# Substitutions in a minibinder against a Sorangiineae sensor histidine kinase

The target was a sensor histidine kinase from unclassified Sorangiineae, possibly a single domain of it.

Target sequence: MTEQMATTTETAAGPGRLEAIPLRRALTDLRELLASSLEALADQAARLDIEFRIHTTDEVPPAARIDPEKIAWAIATLAGNALRYTRPGTRLMPGGSIHVYLDYAPGTGEVILSVQDDGPGIPEDKVPWLFQRATGKTHAAGLGLKLIHDVVTAHGGSIDVDSRTEGFEHGTSITLRIPAR

Starting binder sequence: MPEYIAAEYTLRVDGEEYLVYVDADYIDDRYNVTINVFRAEDGSPINFVFLLGYPYYNGYIFTIFARNEEEVRRFFRDLLREVERRLRERRRR

Modelled complex:
Amino acid sequence: MTEQMATTTETAAGPGRLEAIPLRRALTDLRELLASSLEALADQAARLDIEFRIHTTDEVPPAARIDPEKIAWAIATLAGNALRYTRPGTRLMPGGSIHVYLDYAPGTGEVILSVQDDGPGIPEDKVPWLFQRATGKTHAAGLGLKLIHDVVTAHGGSIDVDSRTEGFEHGTSITLRIPAR
Amino acid sequence: MPEYIAAEYTLRVDGEEYLVYVDADYIDDRYNVTINVFRAEDGSPINFVFLLGYPYYNGYIFTIFARNEEEVRRFFRDLLREVERRLRERRRR
């Protein structure tokens, strides 16, 4: 009864097939989605003595129209990247911090999701390449960010990066703006 | 040693098609390998709890040592076989 066929096609990085797949939009409780999506990562951060906090404004509506599975994946992937680069604590020093912000812009009808870490940051010369599929020296991040970009773009949204590699305020902030009407 | 290696696969399991994205980032003399799987029909992400010990995929899935790019790509193919096996288990009913 079950058809068992594995067809493998290994290709170089190319156009995002995920972006072309239609969204399954649903009215979604964003606060609940965020909490459930980040539960495992918050536990992992705690085990590493990394501060992990979620901040939500009163502007966030009770529900927003998005693809909940894809947005949950995007949230978890962003937070996972932050955790990857944030310094764990030791017996002698506390670990770094990760802050997740959830906001809503009533004027544009956009959900605003930011993940901020105090890690080493992204070199300025690599920032233009963050969302490109690359297999060589131009790569600045893994396929995770490119796939997040595909999900956000499919929603008609945008993604911004603010990153600093020097100074007391080093770290990375990645912000998603997602039309939710 | 290449700084970054990536591959994209299409798997067909039990009549459904899946998009598989694998990359490896060279950090501190090892490769950190990340895998992301989506159902092609609707783009639904697939979580591999057993691979991570957690309910969601979240960055570093594997840390491996490899002497060259071919060893990394062989690991990608091994991962792909494990993904296929887990996908078959999820649909066994």
């Amino acid at each position: 009864m079950t058809e068992q066929m594995a067809t493998t096609t290994e290709t170089a990085a190319g156009p995002g097939r995920l972006e072309a797949i239609p969204l399954r939009r649903a009215l979604t409780d964003l606060r609940e989605l965020l909490a459930s999506s980040l539960e495992a990562l918050a536990d992992q951060a705690a085990r590493l003595d990394i501060e992990f906090r979620i901040h939500t404004t009163d502007e966030v509506p009770p529900a927003a129209r998005i693809d909940p599975e894809k947005i949950a994946w995007a949230i978890a992937t962003l937070a996972g990247n932050a955790l990857r680069y944030t310094r764990p604590g030791t017996r002698l020093m506390p670990g770094g911090s990760i802050h997740v912000y959830l906001d809503y812009a009533p004027g544009t009808g956009e959900v605003i999701l930011s993940v901020q870490d105090d890690g080493p940051g992204i070199p300025e010369d690599k920032v233009p390449w963050l969302f490109q599929r690359a297999t060589g020296k131009t790569h600045a991040a893994g396929l995770g960010l490119k796939l997040i970009h595909d999900v956000v773009t499919a929603h008609g949204g945008s993604i911004d990066v603010d990153s600093r590699t020097e100074g007391f305020e080093h770290g990375t902030s990645i912000t998603l703006r997602i039309p939710a009407r | 040693m290449p700084e970054y290696i990536a591959a994209e696969y299409t798997l067909r399991v039990d009549g459904e098609e899946y998009l598989v994205y694998v990359d490896a980032d060279y950090i501190d003399d090892r490769y950190n390998v990340t895998i992301n799987v989506f159902r092609a029909e609707d783009g639904s992400p697939i979580n591999f709890v057993f691979l991570l010990g957690y309910p969601y995929y979240n960055g570093y899935i594997f840390t491996i040592f490899a002497r060259n790019e071919e060893e990394v790509r062989r690991f990608f193919r091994d991962l792909l076989r494990e993904v296929e096996r887990r996908l078959r288990e999820r649909r066994r009913r």

All structures and binding outcomes described here were computational predictions, and none was measured.

## Step 1: E17A/D25L

Binder Glu17 formed a salt bridge with target Arg17, while binder Asp25 grazed target Arg84, Tyr85 and His139. With both replaced, the design ranked worse than the template, the best design so far and here the starting one. Leu25 rested against Arg84 and Tyr85, but Ala17 made no lasting contact, and the binder shifted, loosening its Asp23 from target Gly142 and Leu143. The new packing apparently did not offset these losses.

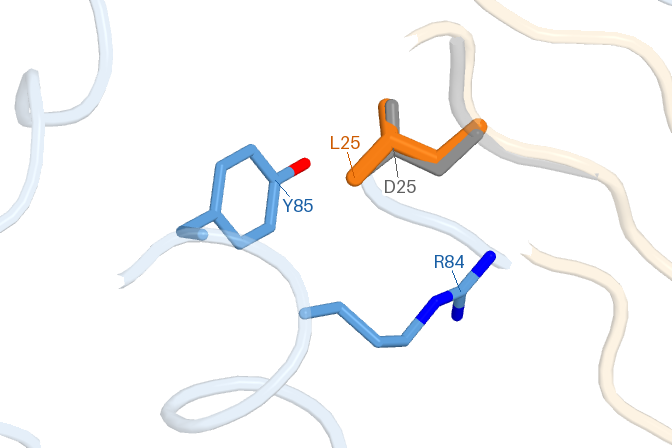
D25L near target Arg84 and Tyr85, with the old binder laid onto the new pose, the old side chain gray, the new one orange and target residues blue. These views use one predicted model apiece and draw its polar contacts as dashes; some don't hold up in repeat predictions, and the text doesn't count them.

## Step 2: E8K/S44D

Binder Glu8 paired with target Arg133, and binder Ser44 hydrogen-bonded to target Arg24 and Glu69. Predicted affinity fell. Lys8 made only a backbone hydrogen bond to target Thr11. Asp44 gained salt bridges to target Arg24 and Lys70 but lay near Asp67 and Glu69, so repulsion may have added to the cost of losing the Arg133 pairing.

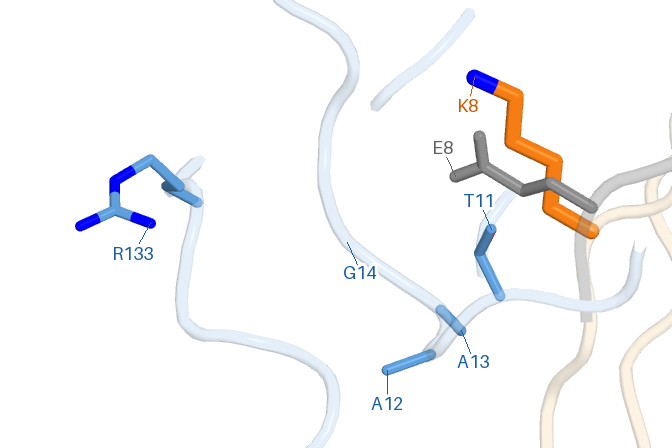
E8K with target residues Thr11 to Gly14 and Arg133.

## Step 3: D42A/Y57I

Binder Asp42 formed a salt bridge with target Arg24 and a backbone hydrogen bond to Lys70, whereas binder Tyr57 only brushed target Ala76. This variant ranked lower. Neither new residue held the target, and in the altered pose binder Glu17 and Leu19 left target Arg17. Removing the Asp42 charge was a plausible cause, although Y57I could have contributed.

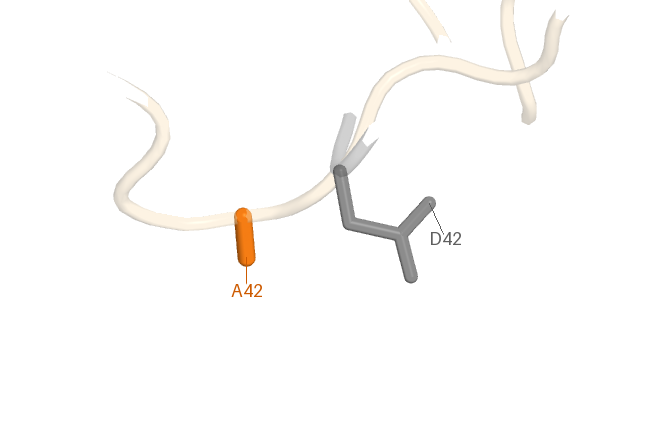
D42A, with the old binder laid onto the new pose and no target residue close enough to be drawn.

## Step 4: Y21F/N58P

Binder Tyr21 lay against target Leu143 and Leu147, and the binder's loop residue Asn58 skimmed target Gln44, Ala76 and Gly80. Predicted affinity rose, and this design became the template. Phe21 kept both leucine contacts and Pro58 settled against Ala76, although the pose moved and binder Glu17 lost its salt bridge. Shedding a hydroxyl beside the leucines may have helped, as may stiffening the loop with proline.

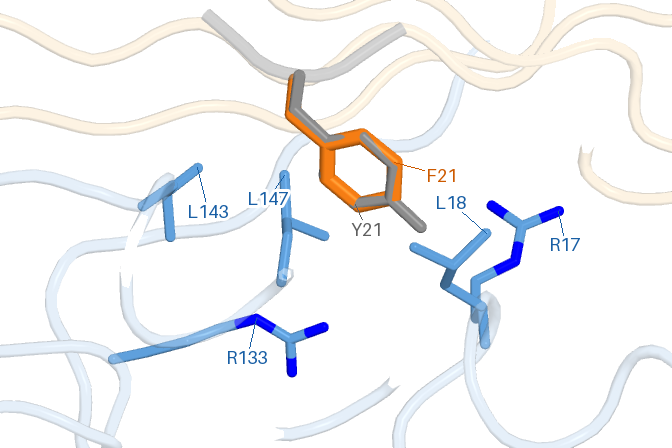
Y21F among target Arg17, Leu18, Arg133, Leu143 and Leu147.

## Step 5: P45D/Y56L

Binder Pro45 sat against target Glu69 and Trp73, while binder Tyr56 had slight contact with target Gln44. The pair ranked worse than the template. Asp45 merely grazed target Leu18, Leu56 had no stable partner, and the binder moved, breaking the hydrogen bond from its Tyr4 to the target Leu143 backbone. A carboxylate probably suited the aromatic and acidic surroundings less well than proline did.

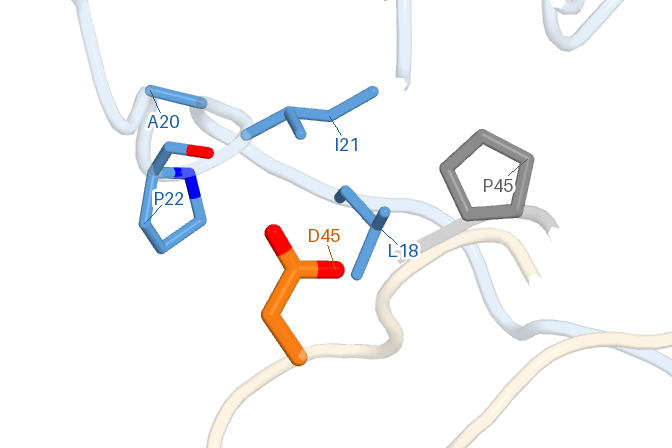
P45D near target Leu18, Ala20, Ile21 and Pro22, with the old binder laid onto the new pose.

## Step 6: I27S/F38Y

On neighboring binder strands, Ile27 lightly touched target Tyr85, and Phe38 nestled against target Leu18, Trp73 and Leu147. The design ranked far worse, and its placement on the target could not be predicted reliably. With no dependable contacts to inspect, the cause remained uncertain, but forcing a hydroxyl into the hydrophobic site around Phe38 was a reasonable suspect.

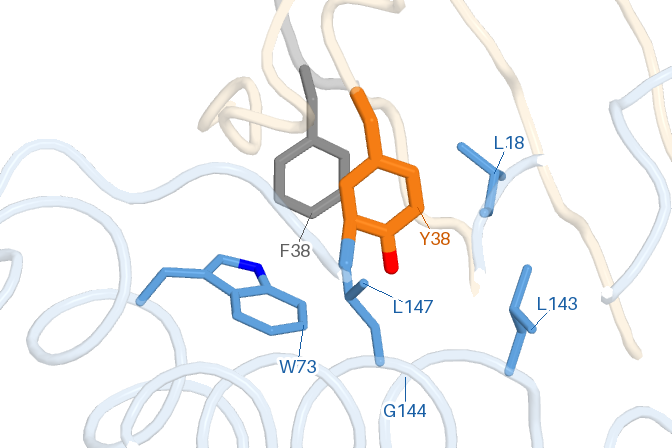
F38Y with target Leu18, Trp73, Leu143, Gly144 and Leu147.

## Step 7: D42E/G43L

Binder Asp42 still engaged target Arg24 and Lys70, and the adjacent Gly43 just reached target Leu18, Ile21 and Lys70. Enlarging both lowered predicted affinity. Glu42 retained the backbone bond to Lys70 but lost Arg24. Leu43 contacted Leu18 and Ile21, while binder Phe38 lost Leu18, suggesting that the added bulk displaced an existing contact. As with alanine, replacing Asp42 had coincided with loss of its salt bridge.

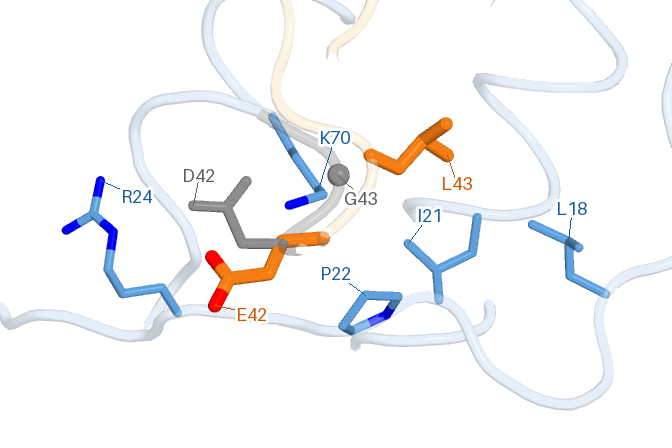
D42E/G43L with target Leu18, Ile21, Pro22, Arg24 and Lys70.

## Step 8: R12N/D14R

In the template, binder Arg12 only brushed target Met1, and binder Asp14 had no persistent contact. The substituted design ranked higher and was carried forward. Asn12 made a backbone-to-backbone hydrogen bond with target Thr7, and Arg14 grazed target Gln4. Elsewhere, binder Tyr57 gained packing against target Ala40 and a hydrogen bond to Gln44. These additions may have accounted for the gain, though the local contacts did not explain the change at Tyr57.

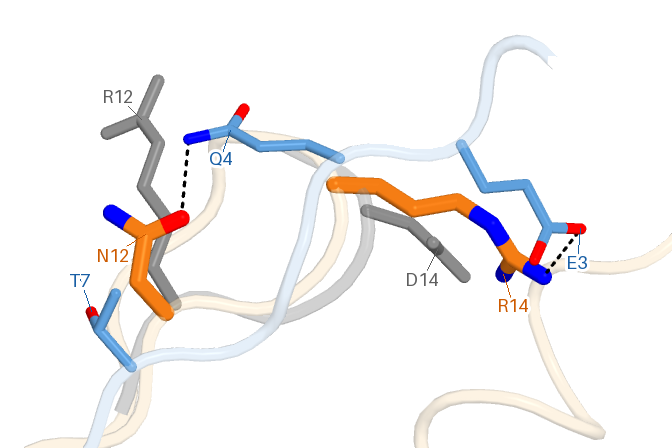
R12N/D14R beside target Glu3, Gln4 and Thr7.

## Step 9: Y57F/P58M

Binder Tyr57 now lay against target Ala40 and Leu41 and hydrogen-bonded to Gln44, with binder Pro58 against target Trp73 and Ala76. Replacing both gave a lower rank. Phe57 kept only a faint contact with Gln44 and Met58 had no lasting partner, while the pose shifted and binder Asp25 lost a salt bridge to target Arg84. The loop may have needed the hydroxyl, the rigid proline or both.

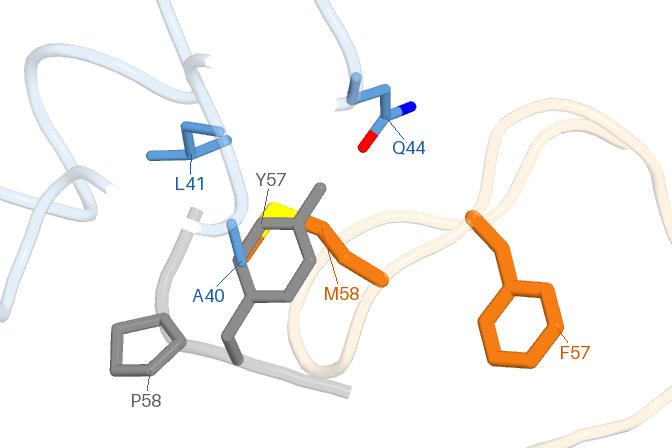
Y57F/P58M near target Ala40, Leu41 and Gln44, with the old binder laid onto the new pose.

## Step 10: R14S/E17R

Binder Arg14 was marginally in contact with target Gln4, and binder Glu17 was again paired with target Arg17. Predicted affinity dropped. Neither new side chain engaged the target, binder Leu19 came away from target Arg17, and the salt bridge from binder Asp25 to target Arg84 disappeared. Losing the acid at position 17 seemed the likelier cause, since a positive charge now stood where the target's arginine had found a partner.

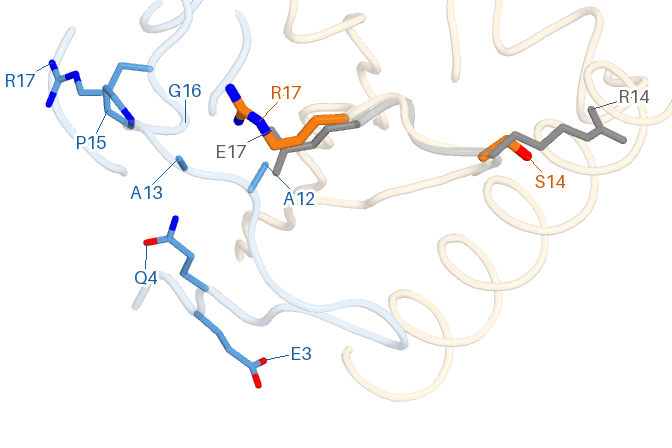
R14S/E17R with target residues including Gln4, Pro15, Gly16 and Arg17.

## Step 11: Y57F/R92L

Binder Tyr57 contacted target Ala40, Leu41 and Gln44, whereas Arg92, near the binder's C-terminus, had no regular target contact. The result ranked below the template. With Pro58 present, Phe57 preserved the packing against Ala40 and Leu41 but lacked the hydrogen bond to Gln44. Because Leu92 also stayed clear of the target, the missing hydroxyl was the simplest explanation, though it was not tested alone.

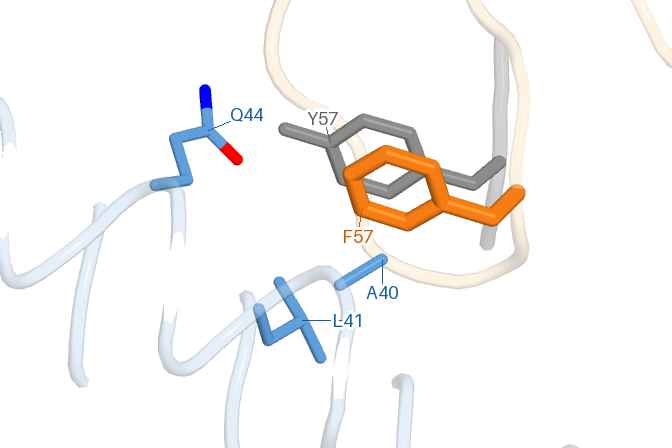
Y57F beside target Ala40, Leu41 and Gln44.

## Step 12: L11I/R92K

Binder Leu11 skimmed target Thr7 and Thr8, and binder Arg92 remained out of contact. The ranking was essentially unchanged, and the template was kept. Neither Ile11 nor Lys92 held the target, consistent with conservative changes at peripheral positions. Binder Tyr4 lost target Ala134 and His139, and binder Glu8 lost target Arg133, so those contacts appeared dispensable in this setting.

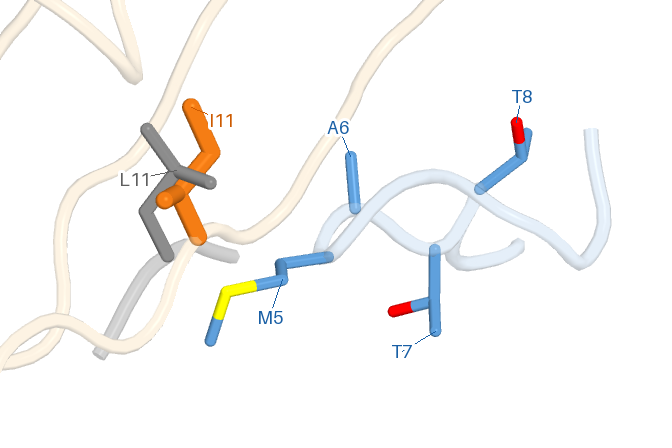
L11I alongside target Met5, Ala6, Thr7 and Thr8.

## Step 13: E17Q/L19D

Both binder residues met target Arg17, Glu17 through a salt bridge and Leu19 through packing. Predicted affinity fell sharply. Gln17 and Asp19 only grazed the arginine, and the binder shifted, its Asp23 losing target Gly142 and Leu143 while gaining Arg84. Moving the negative charge along the strand had not recreated the salt bridge, and it also removed a nonpolar surface that probably supported the arginine's side chain.

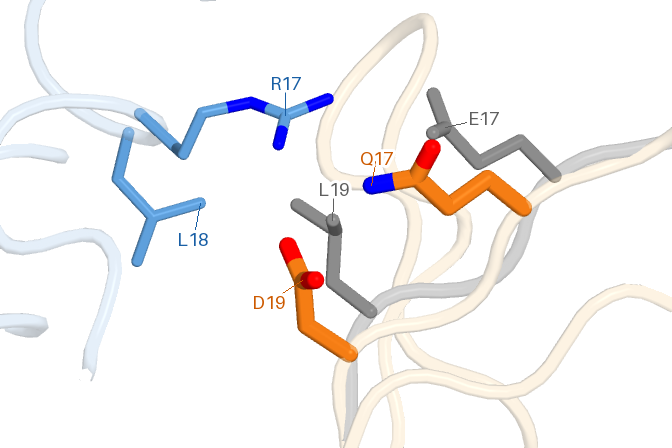
E17Q/L19D near target Arg17 and Leu18.

## Step 14: A6D/S44K

Binder Ala6 made slight contact with target Leu143, and binder Ser44 hydrogen-bonded to target Glu69. The design ranked better and replaced the template. Asp6 lay against target Leu143 and Arg133, forming a salt bridge with the latter, and Lys44 formed one with Glu69. Binder Glu8 and Phe21 also gained packing against target Arg17. Charge complementarity at both sites was the likely benefit, although their shares could not be separated.

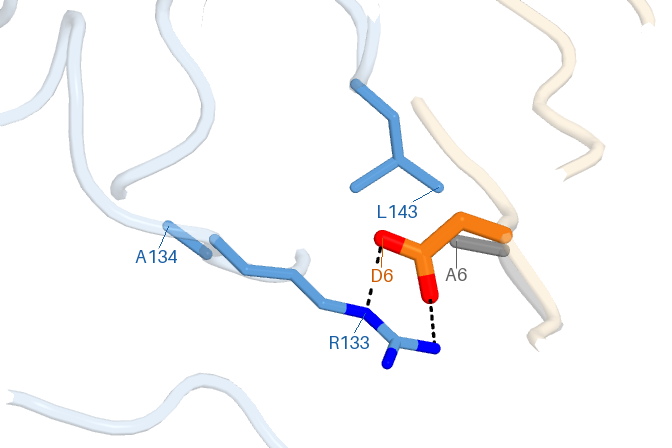
A6D with target Arg133, Ala134 and Leu143.

## Step 15: D6P/P58Y

Binder Asp6 contacted target Arg133 and Leu143, and binder Pro58 rested against target Trp73 and Ala76. Their replacement ranked lower. Pro6 kept only Leu143 and Tyr58 only Ala76, while the salt bridges from binder Glu8 to target Arg133 and from binder Asp25 to target Arg84 also vanished. The loss of charge pairing probably mattered, and proline may additionally have distorted the first strand.

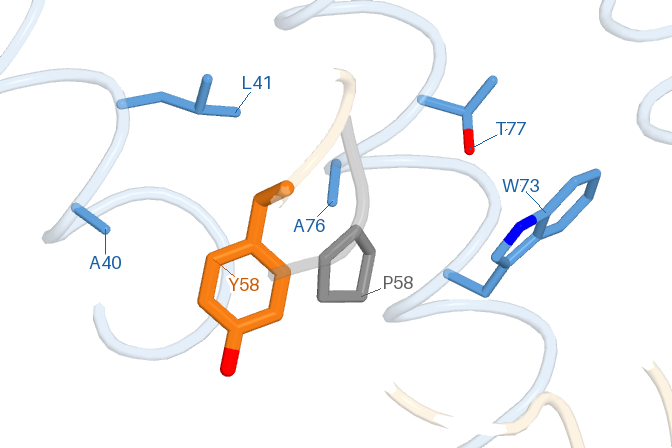
P58Y with target Ala40, Leu41, Trp73, Ala76 and Thr77.

## The final design

The best design came from step 14 and carried Y21F/N58P, R12N/D14R and A6D/S44K. It ranked far better than the start, and its interface was predicted with confidence.

Final binder sequence: MPEYIDAEYTLNVRGEEYLVFVDADYIDDRYNVTINVFRAEDGKPINFVFLLGYPYYPGYIFTIFARNEEEVRRFFRDLLREVERRLRERRRR

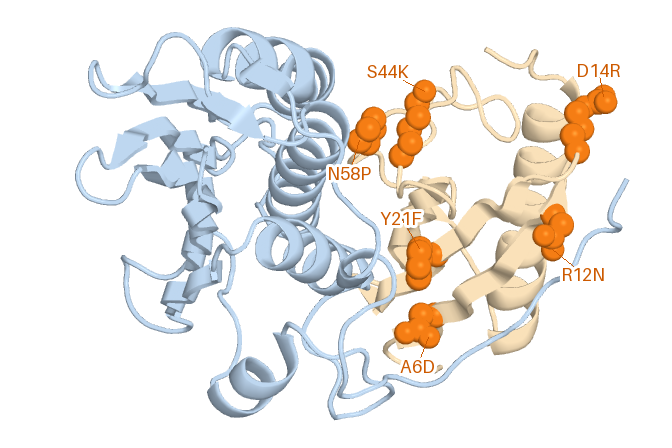
The final complex, with the target pale blue, the binder pale orange and side chains that differ from the start as orange spheres.

## What the predictions favored

The predictions favored a nonpolar center, with binder Phe21 and Phe38 covering target Leu18, Trp73, Leu143 and Leu147 between them, and Pro45 and Pro58 also meeting Trp73. Binder Tyr4 and Asp23 hydrogen-bonded to the target Leu143 backbone, though neither was varied. Position 57 appeared to need tyrosine, whose ring met target Ala40 and Leu41 while its hydroxyl could bond to Gln44.

Around this center, the preferred charges complemented the target's. Acids at binder positions 6 and 8 faced Arg133, those at 23 and 25 faced Arg84, and aspartate at 42 faced Arg24, while lysine at 44 paired with Glu69. Target Arg17 was met by binder Glu8, Leu19 and Phe21. Every replacement of binder Glu17 ranked lower, although its salt bridge was absent from the final model.

Since substitutions were always paired, individual effects remained inferences. On that basis, the predictions argued against polar groups at binder positions 19, 38 and 45, bulk at 43, larger replacements for Pro58, and removing or reversing charges that paired with the target.